Interviewer: The target is a nucleotidyltransferase from Microbacteriaceae, possibly a single domain of it: MSISYTAEAVTLWVDDDVPSRMVWNGRRWRVSDMPTPLEDLAWSRVTHPPMIRGWRFQATNELGVSFVFDVIWSVSDREWSLVRVYD

The starting antibody Fv, numbered sequentially along each chain, is: VH: QVHLVQSGSELKKPGASVKVSCKASGYDFTLYSMKWVRQAPGQGLEWMGWIDDWFGRPAYAQGFTGRFVFSLDTSVDTAFLEISSLKTEDTGIYYCATTEPYKETSPDAKRIPKHVWGRGTLVTVSS VL: QSVLTQPPSASGTPGQSVNISCSGSSSNIGKFFVYWYQQLPGTAPKLLIYRDDKRPSGVPDRFSGSKSDTSASLAISGLRSEDEADYYCATRDISLKGKLFGGGTKLTVL

The two are predicted to dock like this:
Amino acid sequence: MSISYTAEAVTLWVDDDVPSRMVWNGRRWRVSDMPTPLEDLAWSRVTHPPMIRGWRFQATNELGVSFVFDVIWSVSDREWSLVRVYD
Amino acid sequence: QVHLVQSGSELKKPGASVKVSCKASGYDFTLYSMKWVRQAPGQGLEWMGWIDDWFGRPAYAQGFTGRFVFSLDTSVDTAFLEISSLKTEDTGIYYCATTEPYKETSPDAKRIPKHVWGRGTLVTVSS
Amino acid sequence: QSVLTQPPSASGTPGQSVNISCSGSSSNIGKFFVYWYQQLPGTAPKLLIYRDDKRPSGVPDRFSGSKSDTSASLAISGLRSEDEADYYCATRDISLKGKLFGGGTKLTVL
Repeated sequence: MSISYTAEAVTLWVDDDVPSRMVWNGRRWRVSDMPTPLEDLAWSRVTHPPMIRGWRFQATNELGVSFVFDVIWSVSDREWSLVRVYD
Repeated sequence: QVHLVQSGSELKKPGASVKVSCKASGYDFTLYSMKWVRQAPGQGLEWMGWIDDWFGRPAYAQGFTGRFVFSLDTSVDTAFLEISSLKTEDTGIYYCATTEPYKETSPDAKRIPKHVWGRGTLVTVSS
Repeated sequence: QSVLTQPPSASGTPGQSVNISCSGSSSNIGKFFVYWYQQLPGTAPKLLIYRDDKRPSGVPDRFSGSKSDTSASLAISGLRSEDEADYYCATRDISLKGKLFGGGTKLTVL
């Protein structure tokens, strides 16, 4: 498994409060696992959890290629940023 | 406004097949996903999986990876559930449901999710 | 083991309050938002609560949700006869590829 680091902007769609779709590198990616919040502890301890600002998920493109992606909300750029790709 | 119209009740014998339709209006199939939920008589709700038009590939919950096939016909905005080799335990109400995926422009943005359900299709399998 | 446990039934009289519990684990309620659905007799489920404690448009504020660690609760105050329905909690689970529903609670208003 190799890890690539990037800071590329992505378009992220959310369905029922978890990522469901992403557009990256000119391709459509469908989330194909259960996304995991990158800051797990915040979710288990609060009655009003903070909004999730980072996700790890597997997604699959039309060609059947799958990677695991880490995406975070960039406060400074006001956009979702793909920060790591695991193939 | 999103509206889902499901096909009528079906009475089948074991071993037959059934195809339930779910016609959608008021939404763009390229953005929405169609979800399927089963409810056996007198029982609770059971998640079956979903399909969307990004690749037309269904995702099935555990236990629904065999005789159950989801498909779409985007030319008529209709989703289908096909169940082959019907068994009596397949008897139940089958709901289609959709939620509106939204483009996340900020994790702090307030959005009220739209959850829309069809009225259900009763499938009865008896000999 | 991915199970959301609800009491099979609950009851109250008009004007009373009732709570319906939903017990899960760190793999589901402890990581993801909880949803509640109301299913009136003979009808499809309807979203009642999302993101643990938020109400969609058109849901009266006498319905409220809460979550603590791995458990969630639906509270209904000022019970009315039209609240007689089945209530389901739902959430996502790390090990599942979709939603996990509780077994449902039949609420009777006497």

Designer: All structures and effects on binding here are model predictions, not laboratory measurements.

Interviewer: What does VL D93A do in round one?

Designer: It ties with the starting design, our baseline. Aspartate and alanine both only graze target M34, so the charge seems dispensable. Elsewhere, VH L31 loses a backbone hydrogen bond to target R21.

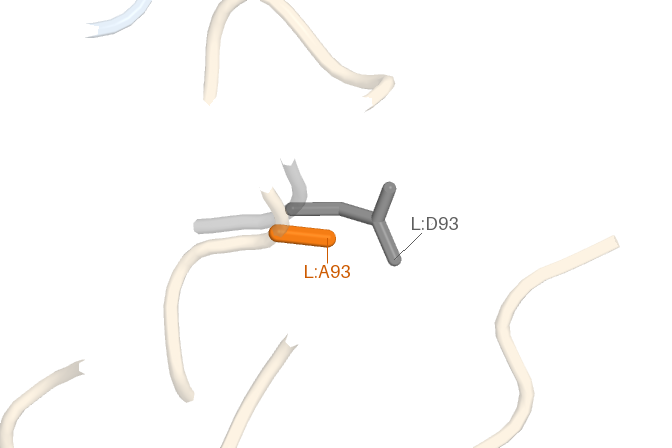
VL D93A, with the old side chain gray and the new one orange; target residues, otherwise blue, are too distant to appear. Dashes in these pictures mark polar contacts in a single prediction; some don't hold up in repeat predictions, and the text doesn't count them.

Interviewer: And VH S33T + VL K54Y?

Designer: The pair scores level. The CDR-H1 threonine loses serine's hydrogen bond to target D15, while the CDR-L2 tyrosine finds new packing against target H48 and P49. With other VH contacts to target R21 and D15 gone too, gains and losses may cancel.

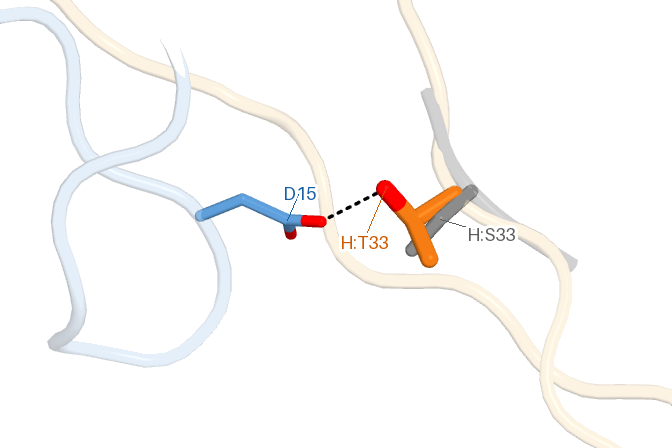
VH S33T beside target D15, with the old binder overlaid on the new pose.

Interviewer: What about VH F55T, in CDR-H2?

Designer: The prediction hardly moves. Phenylalanine lies against target R28, R30, N61 and E62, whereas threonine reaches only R30. VH D52 and W54 pick up packing on target R30 and E62, perhaps compensating.

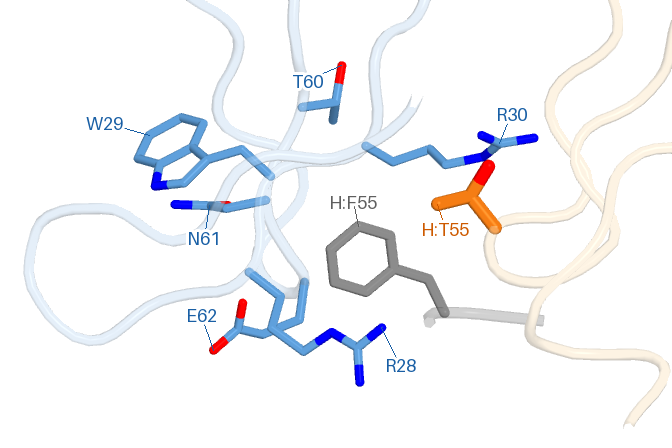
VH F55T with target R28, R30, N61 and E62.

Interviewer: How does VL G30L fare?

Designer: It is on a par with the baseline. The CDR-L1 glycine brushes target W43, and leucine makes no lasting contact, so its bulk apparently goes unused.

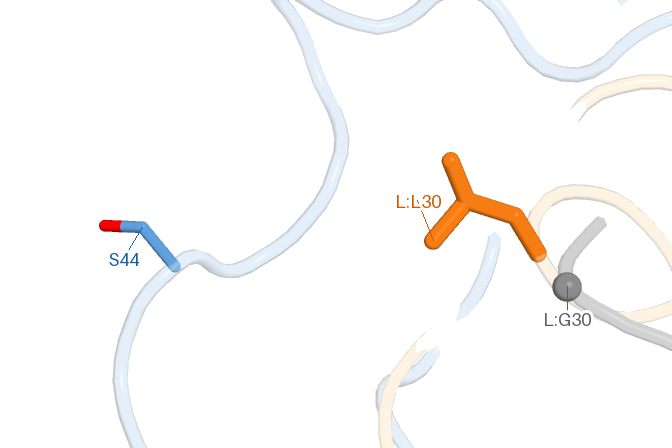
VL G30L near target S44.

Interviewer: And VH Y102A, in CDR-H3?

Designer: It is even by the score. The ring's packing against target V14 disappears, but the main-chain hydrogen bond to that strand residue survives, suggesting the backbone does the work. VH K35 also gains a salt bridge to target D16.

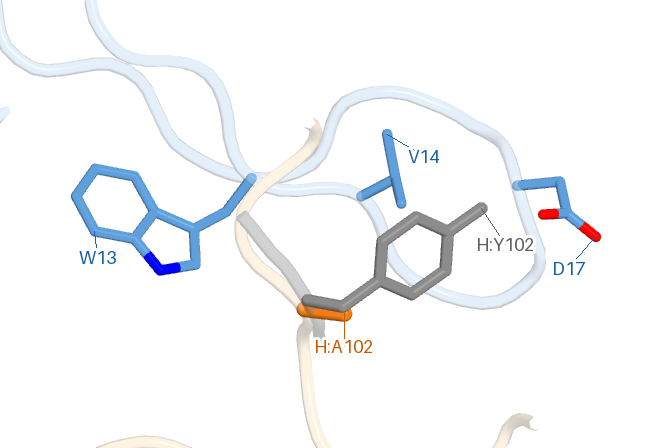
VH Y102A with target W13, V14 and D17.

Interviewer: What comes of VL F32W?

Designer: A draw in silico. The larger ring keeps phenylalanine's contacts with target V18 and M34 and extends to P37 and W55. Covering more of this hydrophobic patch brings no evident reward.

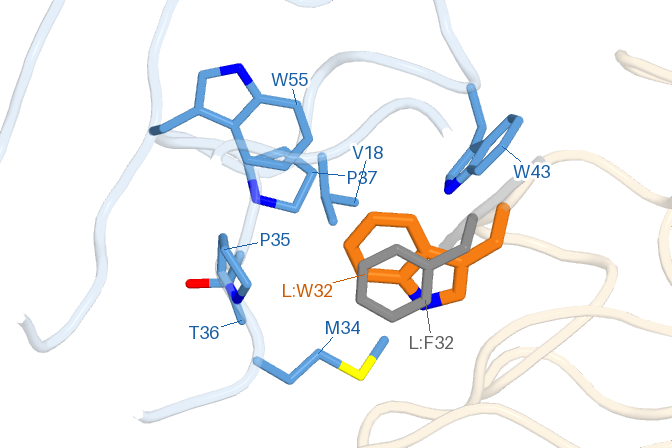
VL F32W with target V18, M34, P37 and W55.

Interviewer: Then VH F55Y + R57V?

Designer: Together they match the baseline. Tyrosine keeps the ring's packing and adds a hydrogen bond to the backbone of target R28. Valine retains arginine's backbone hydrogen bond to target R30, which needs no particular side chain.

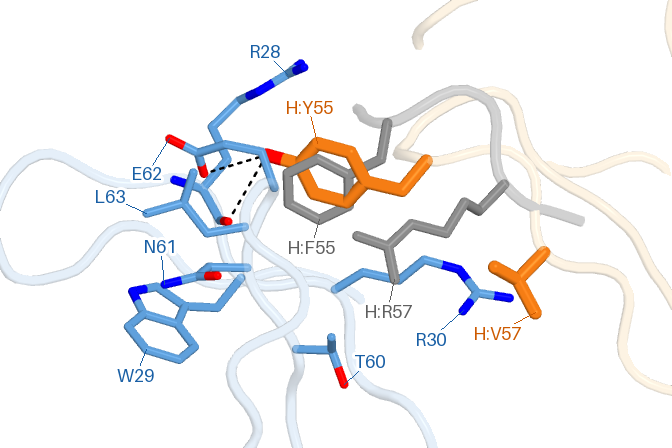
VH F55Y + R57V with target R28, R30, N61 and E62.

Interviewer: What does VH S106T do?

Designer: The score holds steady. Both small side chains rest against target W73, so the extra methyl seems tolerated, although VH H115 loses its hydrogen bond to target D16.

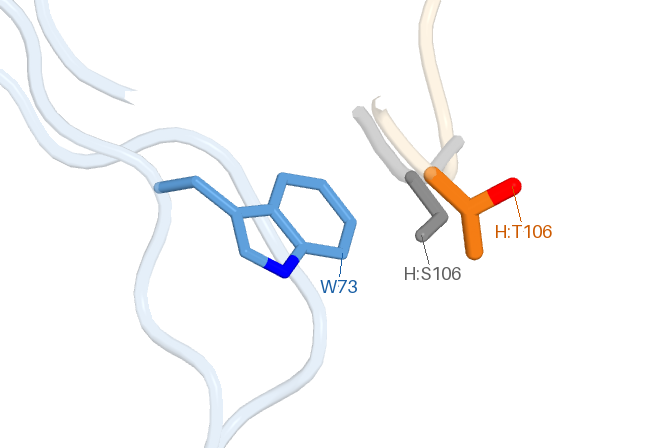
VH S106T beside target W73.

Interviewer: And VH Y32H + D52Y?

Designer: They come out level. Histidine loses tyrosine's backbone hydrogen bond to target R21, and position 52 trades salt bridges with target R21 and R30 for packing on R30. The contacts don't explain why this costs so little.

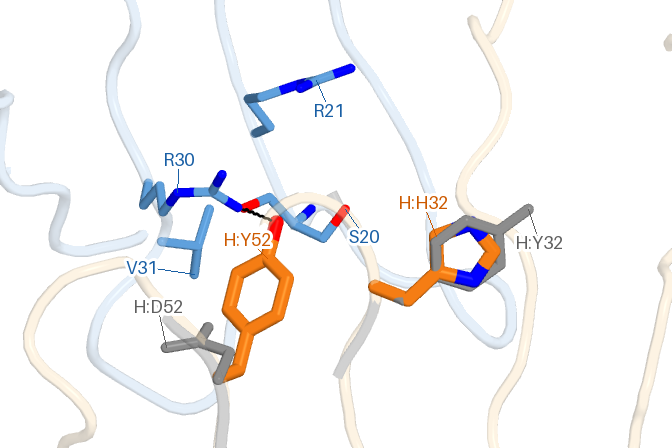
VH Y32H + D52Y near target R21 and R30, with the old binder overlaid on the new pose.

Interviewer: How about VL D93E?

Designer: It ties, as alanine does. The longer acid still only skims target M34. Nearby VL residues gain contacts, including a hydrogen bond from R92 to the backbone of target D16, to no computed advantage.

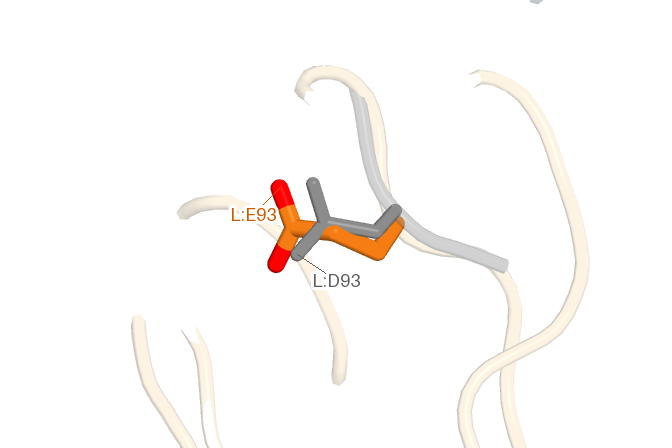
VL D93E, with no target residue near enough to draw.

Interviewer: And VL K99Y, in CDR-L3?

Designer: It is neither ahead nor behind. The salt bridge to target D16 becomes a hydrogen bond, while VH K35 forms its own bridge to that aspartate, possibly replacing the lost charge pairing. VL R92 also bonds to the backbone of target D15.

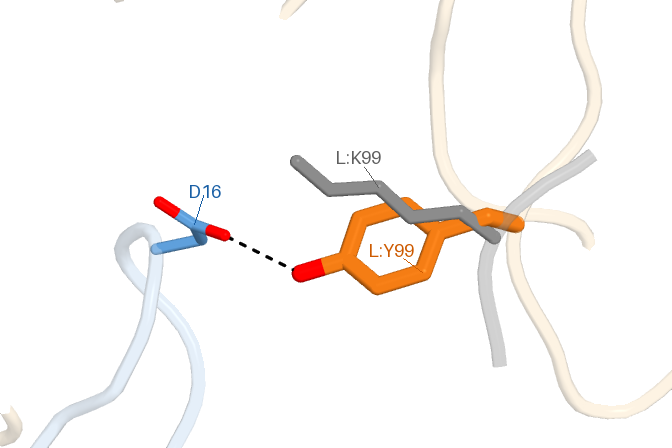
VL K99Y beside target D16.

Interviewer: What happens with VH H115M?

Designer: Another tie, leaving the starting design as the baseline. Methionine gives up histidine's hydrogen bond to target D16 and hardly reaches it. That aspartate has other partners, which may cushion the loss.

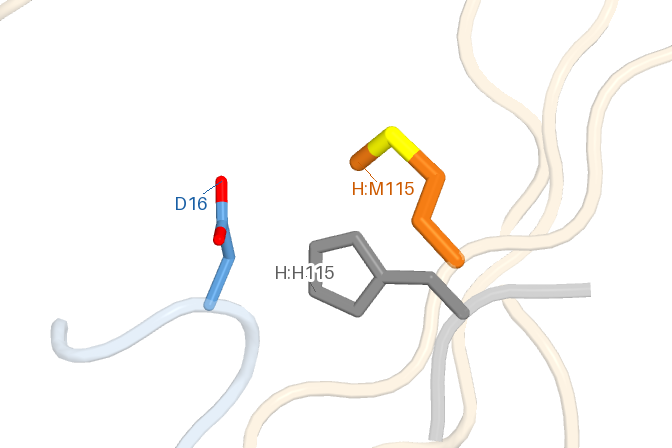
VH H115M beside target D16.

Interviewer: What about VL K97D?

Designer: It comes out ahead in the prediction and becomes the baseline. The CDR-L3 lysine has no stable target contact, and aspartate just brushes target M34. VL R92 gains a hydrogen bond to the backbone of target D15. The charge reversal might help position that arginine, but the same bond appears with VL K99Y without benefit, so the explanation is uncertain.

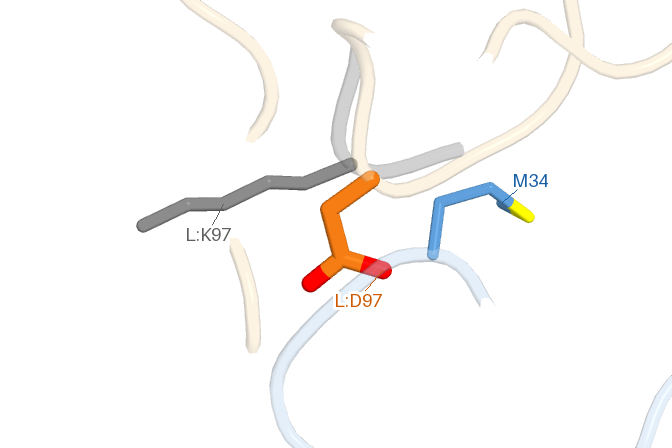
VL K97D near target M34.

Interviewer: With that carried forward, what does VH W54F do?

Designer: It scores alike and is not kept. Tryptophan lies against target W13, R21 and R28, with a backbone hydrogen bond to R28. Phenylalanine loses that bond and settles against target R28, W29 and R30, so either ring seems to find a workable surface.

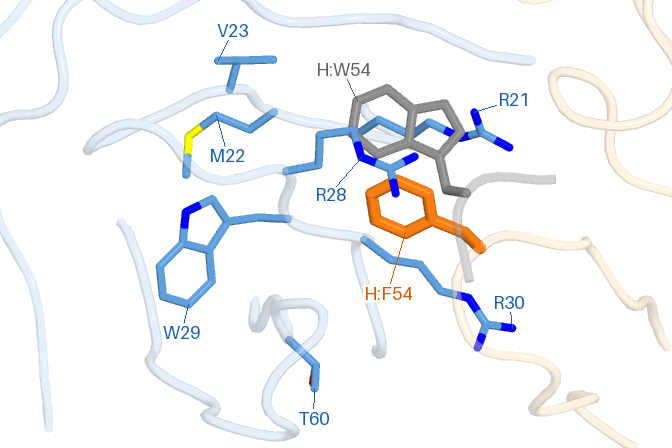
VH W54F with target R21, R28, W29 and R30.

Interviewer: And VH E104L?

Designer: It outperforms the baseline in silico by a wide margin and is kept. Like glutamate, the CDR-H3 leucine makes main-chain hydrogen bonds to target L12 and W80 and nestles against V14 and W80. The likely difference is chemistry: a carboxylate pays to shed water beside those nonpolar groups, whereas leucine suits them. The gain comes despite VH D108 losing its salt bridge to target R53.

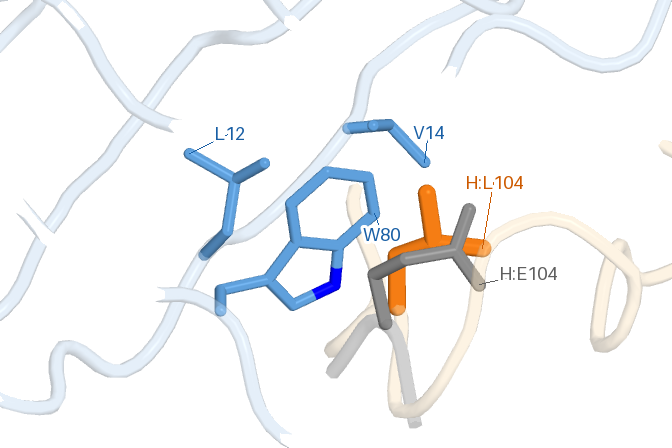
VH E104L with target L12, V14 and W80.

Interviewer: How does VL K31I fare?

Designer: It draws level, so lysine stays. Isoleucine touches target P37 where lysine has no regular contact, but that small hydrophobic addition seems to count for little.

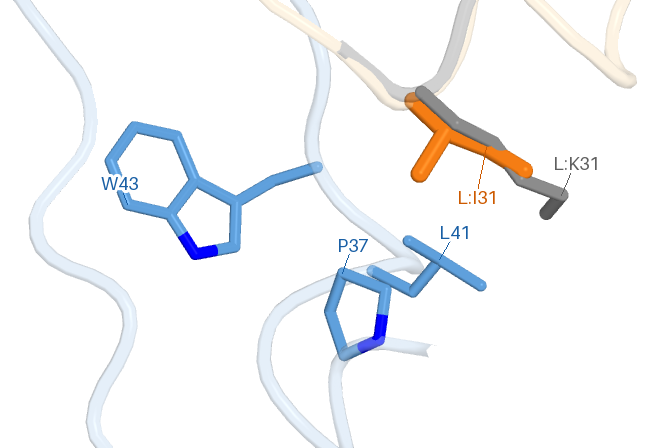
VL K31I with target P37, L41 and W43.

Interviewer: And VL F32Y + F33S?

Designer: The pair is superior by the score, and both mutations join the baseline. Tyrosine keeps the packing on target V18 and M34, reaches P37 and hydrogen-bonds to the backbone of P35. Serine adds a hydrogen bond to target D17, which phenylalanine only leans against. The VH D108 salt bridge to target R53 also returns. Both new hydroxyls find partners, a plausible reason for the gain, but neither mutation is tested alone.

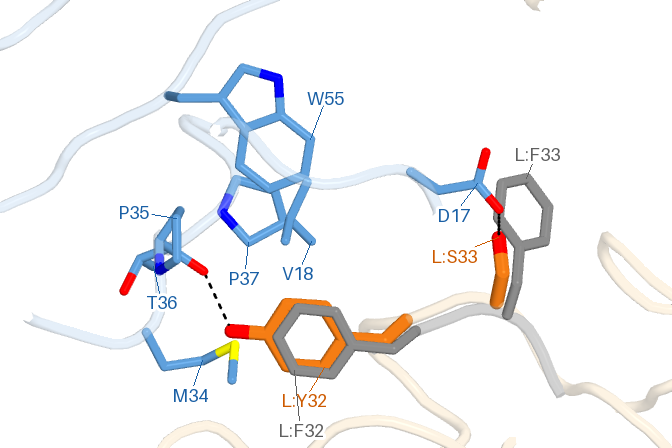
VL F32Y + F33S with target D17, V18, M34, P35 and P37.

Interviewer: What does VH Y102H do?

Designer: It comes out behind in the prediction, so tyrosine stays. Histidine preserves both the main-chain hydrogen bond and the packing with target V14. Alanine is tolerated here on an earlier baseline, so smaller size is an unconvincing cause. VH D108 loses its bridge to target R53, but that also happens with VH E104L, so the contacts leave the drop unexplained.

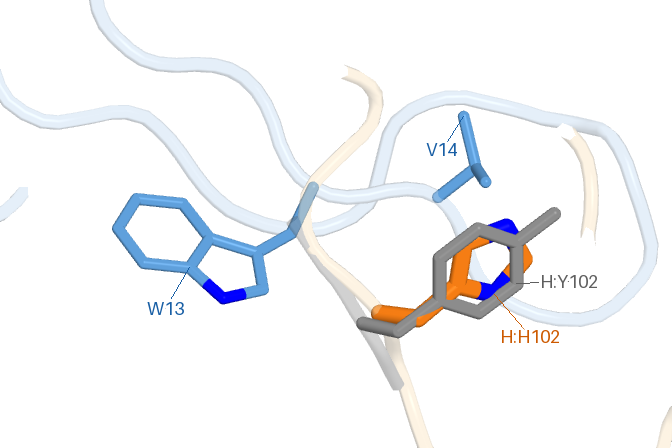
VH Y102H with target W13 and V14.

Interviewer: Which design is best overall?

Designer: The one carrying VH E104L and VL F32Y + F33S + K97D. It far outperforms the start in silico, with a confidently predicted interface: VH: QVHLVQSGSELKKPGASVKVSCKASGYDFTLYSMKWVRQAPGQGLEWMGWIDDWFGRPAYAQGFTGRFVFSLDTSVDTAFLEISSLKTEDTGIYYCATTEPYKLTSPDAKRIPKHVWGRGTLVTVSS VL: QSVLTQPPSASGTPGQSVNISCSGSSSNIGKYSVYWYQQLPGTAPKLLIYRDDKRPSGVPDRFSGSKSDTSASLAISGLRSEDEADYYCATRDISLDGKLFGGGTKLTVL

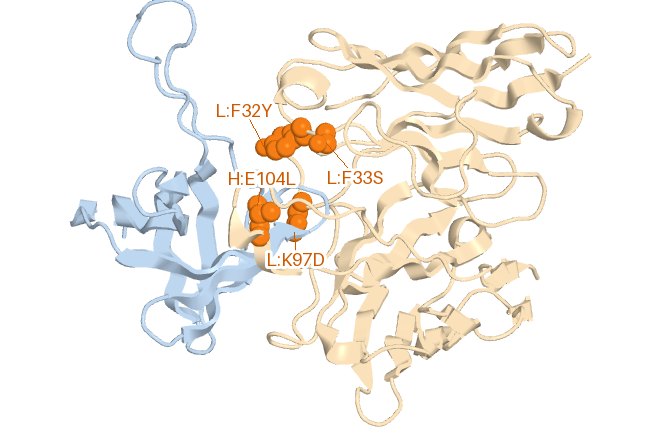
The final complex, with the target pale blue, the binder pale orange and side chains that differ from the start as orange spheres.

Interviewer: What does this target want from a binder?

Designer: The predictions favor a CDR-H3 whose backbone pairs with the target strand at L12 and V14, with a hydrophobic side chain at VH 104 against target V14 and W80. That leucine brings the largest predicted gain.

In CDR-L1 they favor tyrosine at VL 32, covering target V18 and M34 and bonding to P35, together with serine at VL 33 facing target D17. Aspartate is preferred to lysine at VL 97.

Target D15, D16 and D17 are met by basic or hydrogen-bonding residues, including VH K35 and VL Y35, R51, R92 and K99. Target R21, R28 and R30 meet VH D52 and the rings at VH 54 and 55, though that region tolerates substitution.

The predictions argue against glutamate at VH 104 and histidine at VH 102, and give no reward for simply adding hydrophobic surface at VL 30 to 32.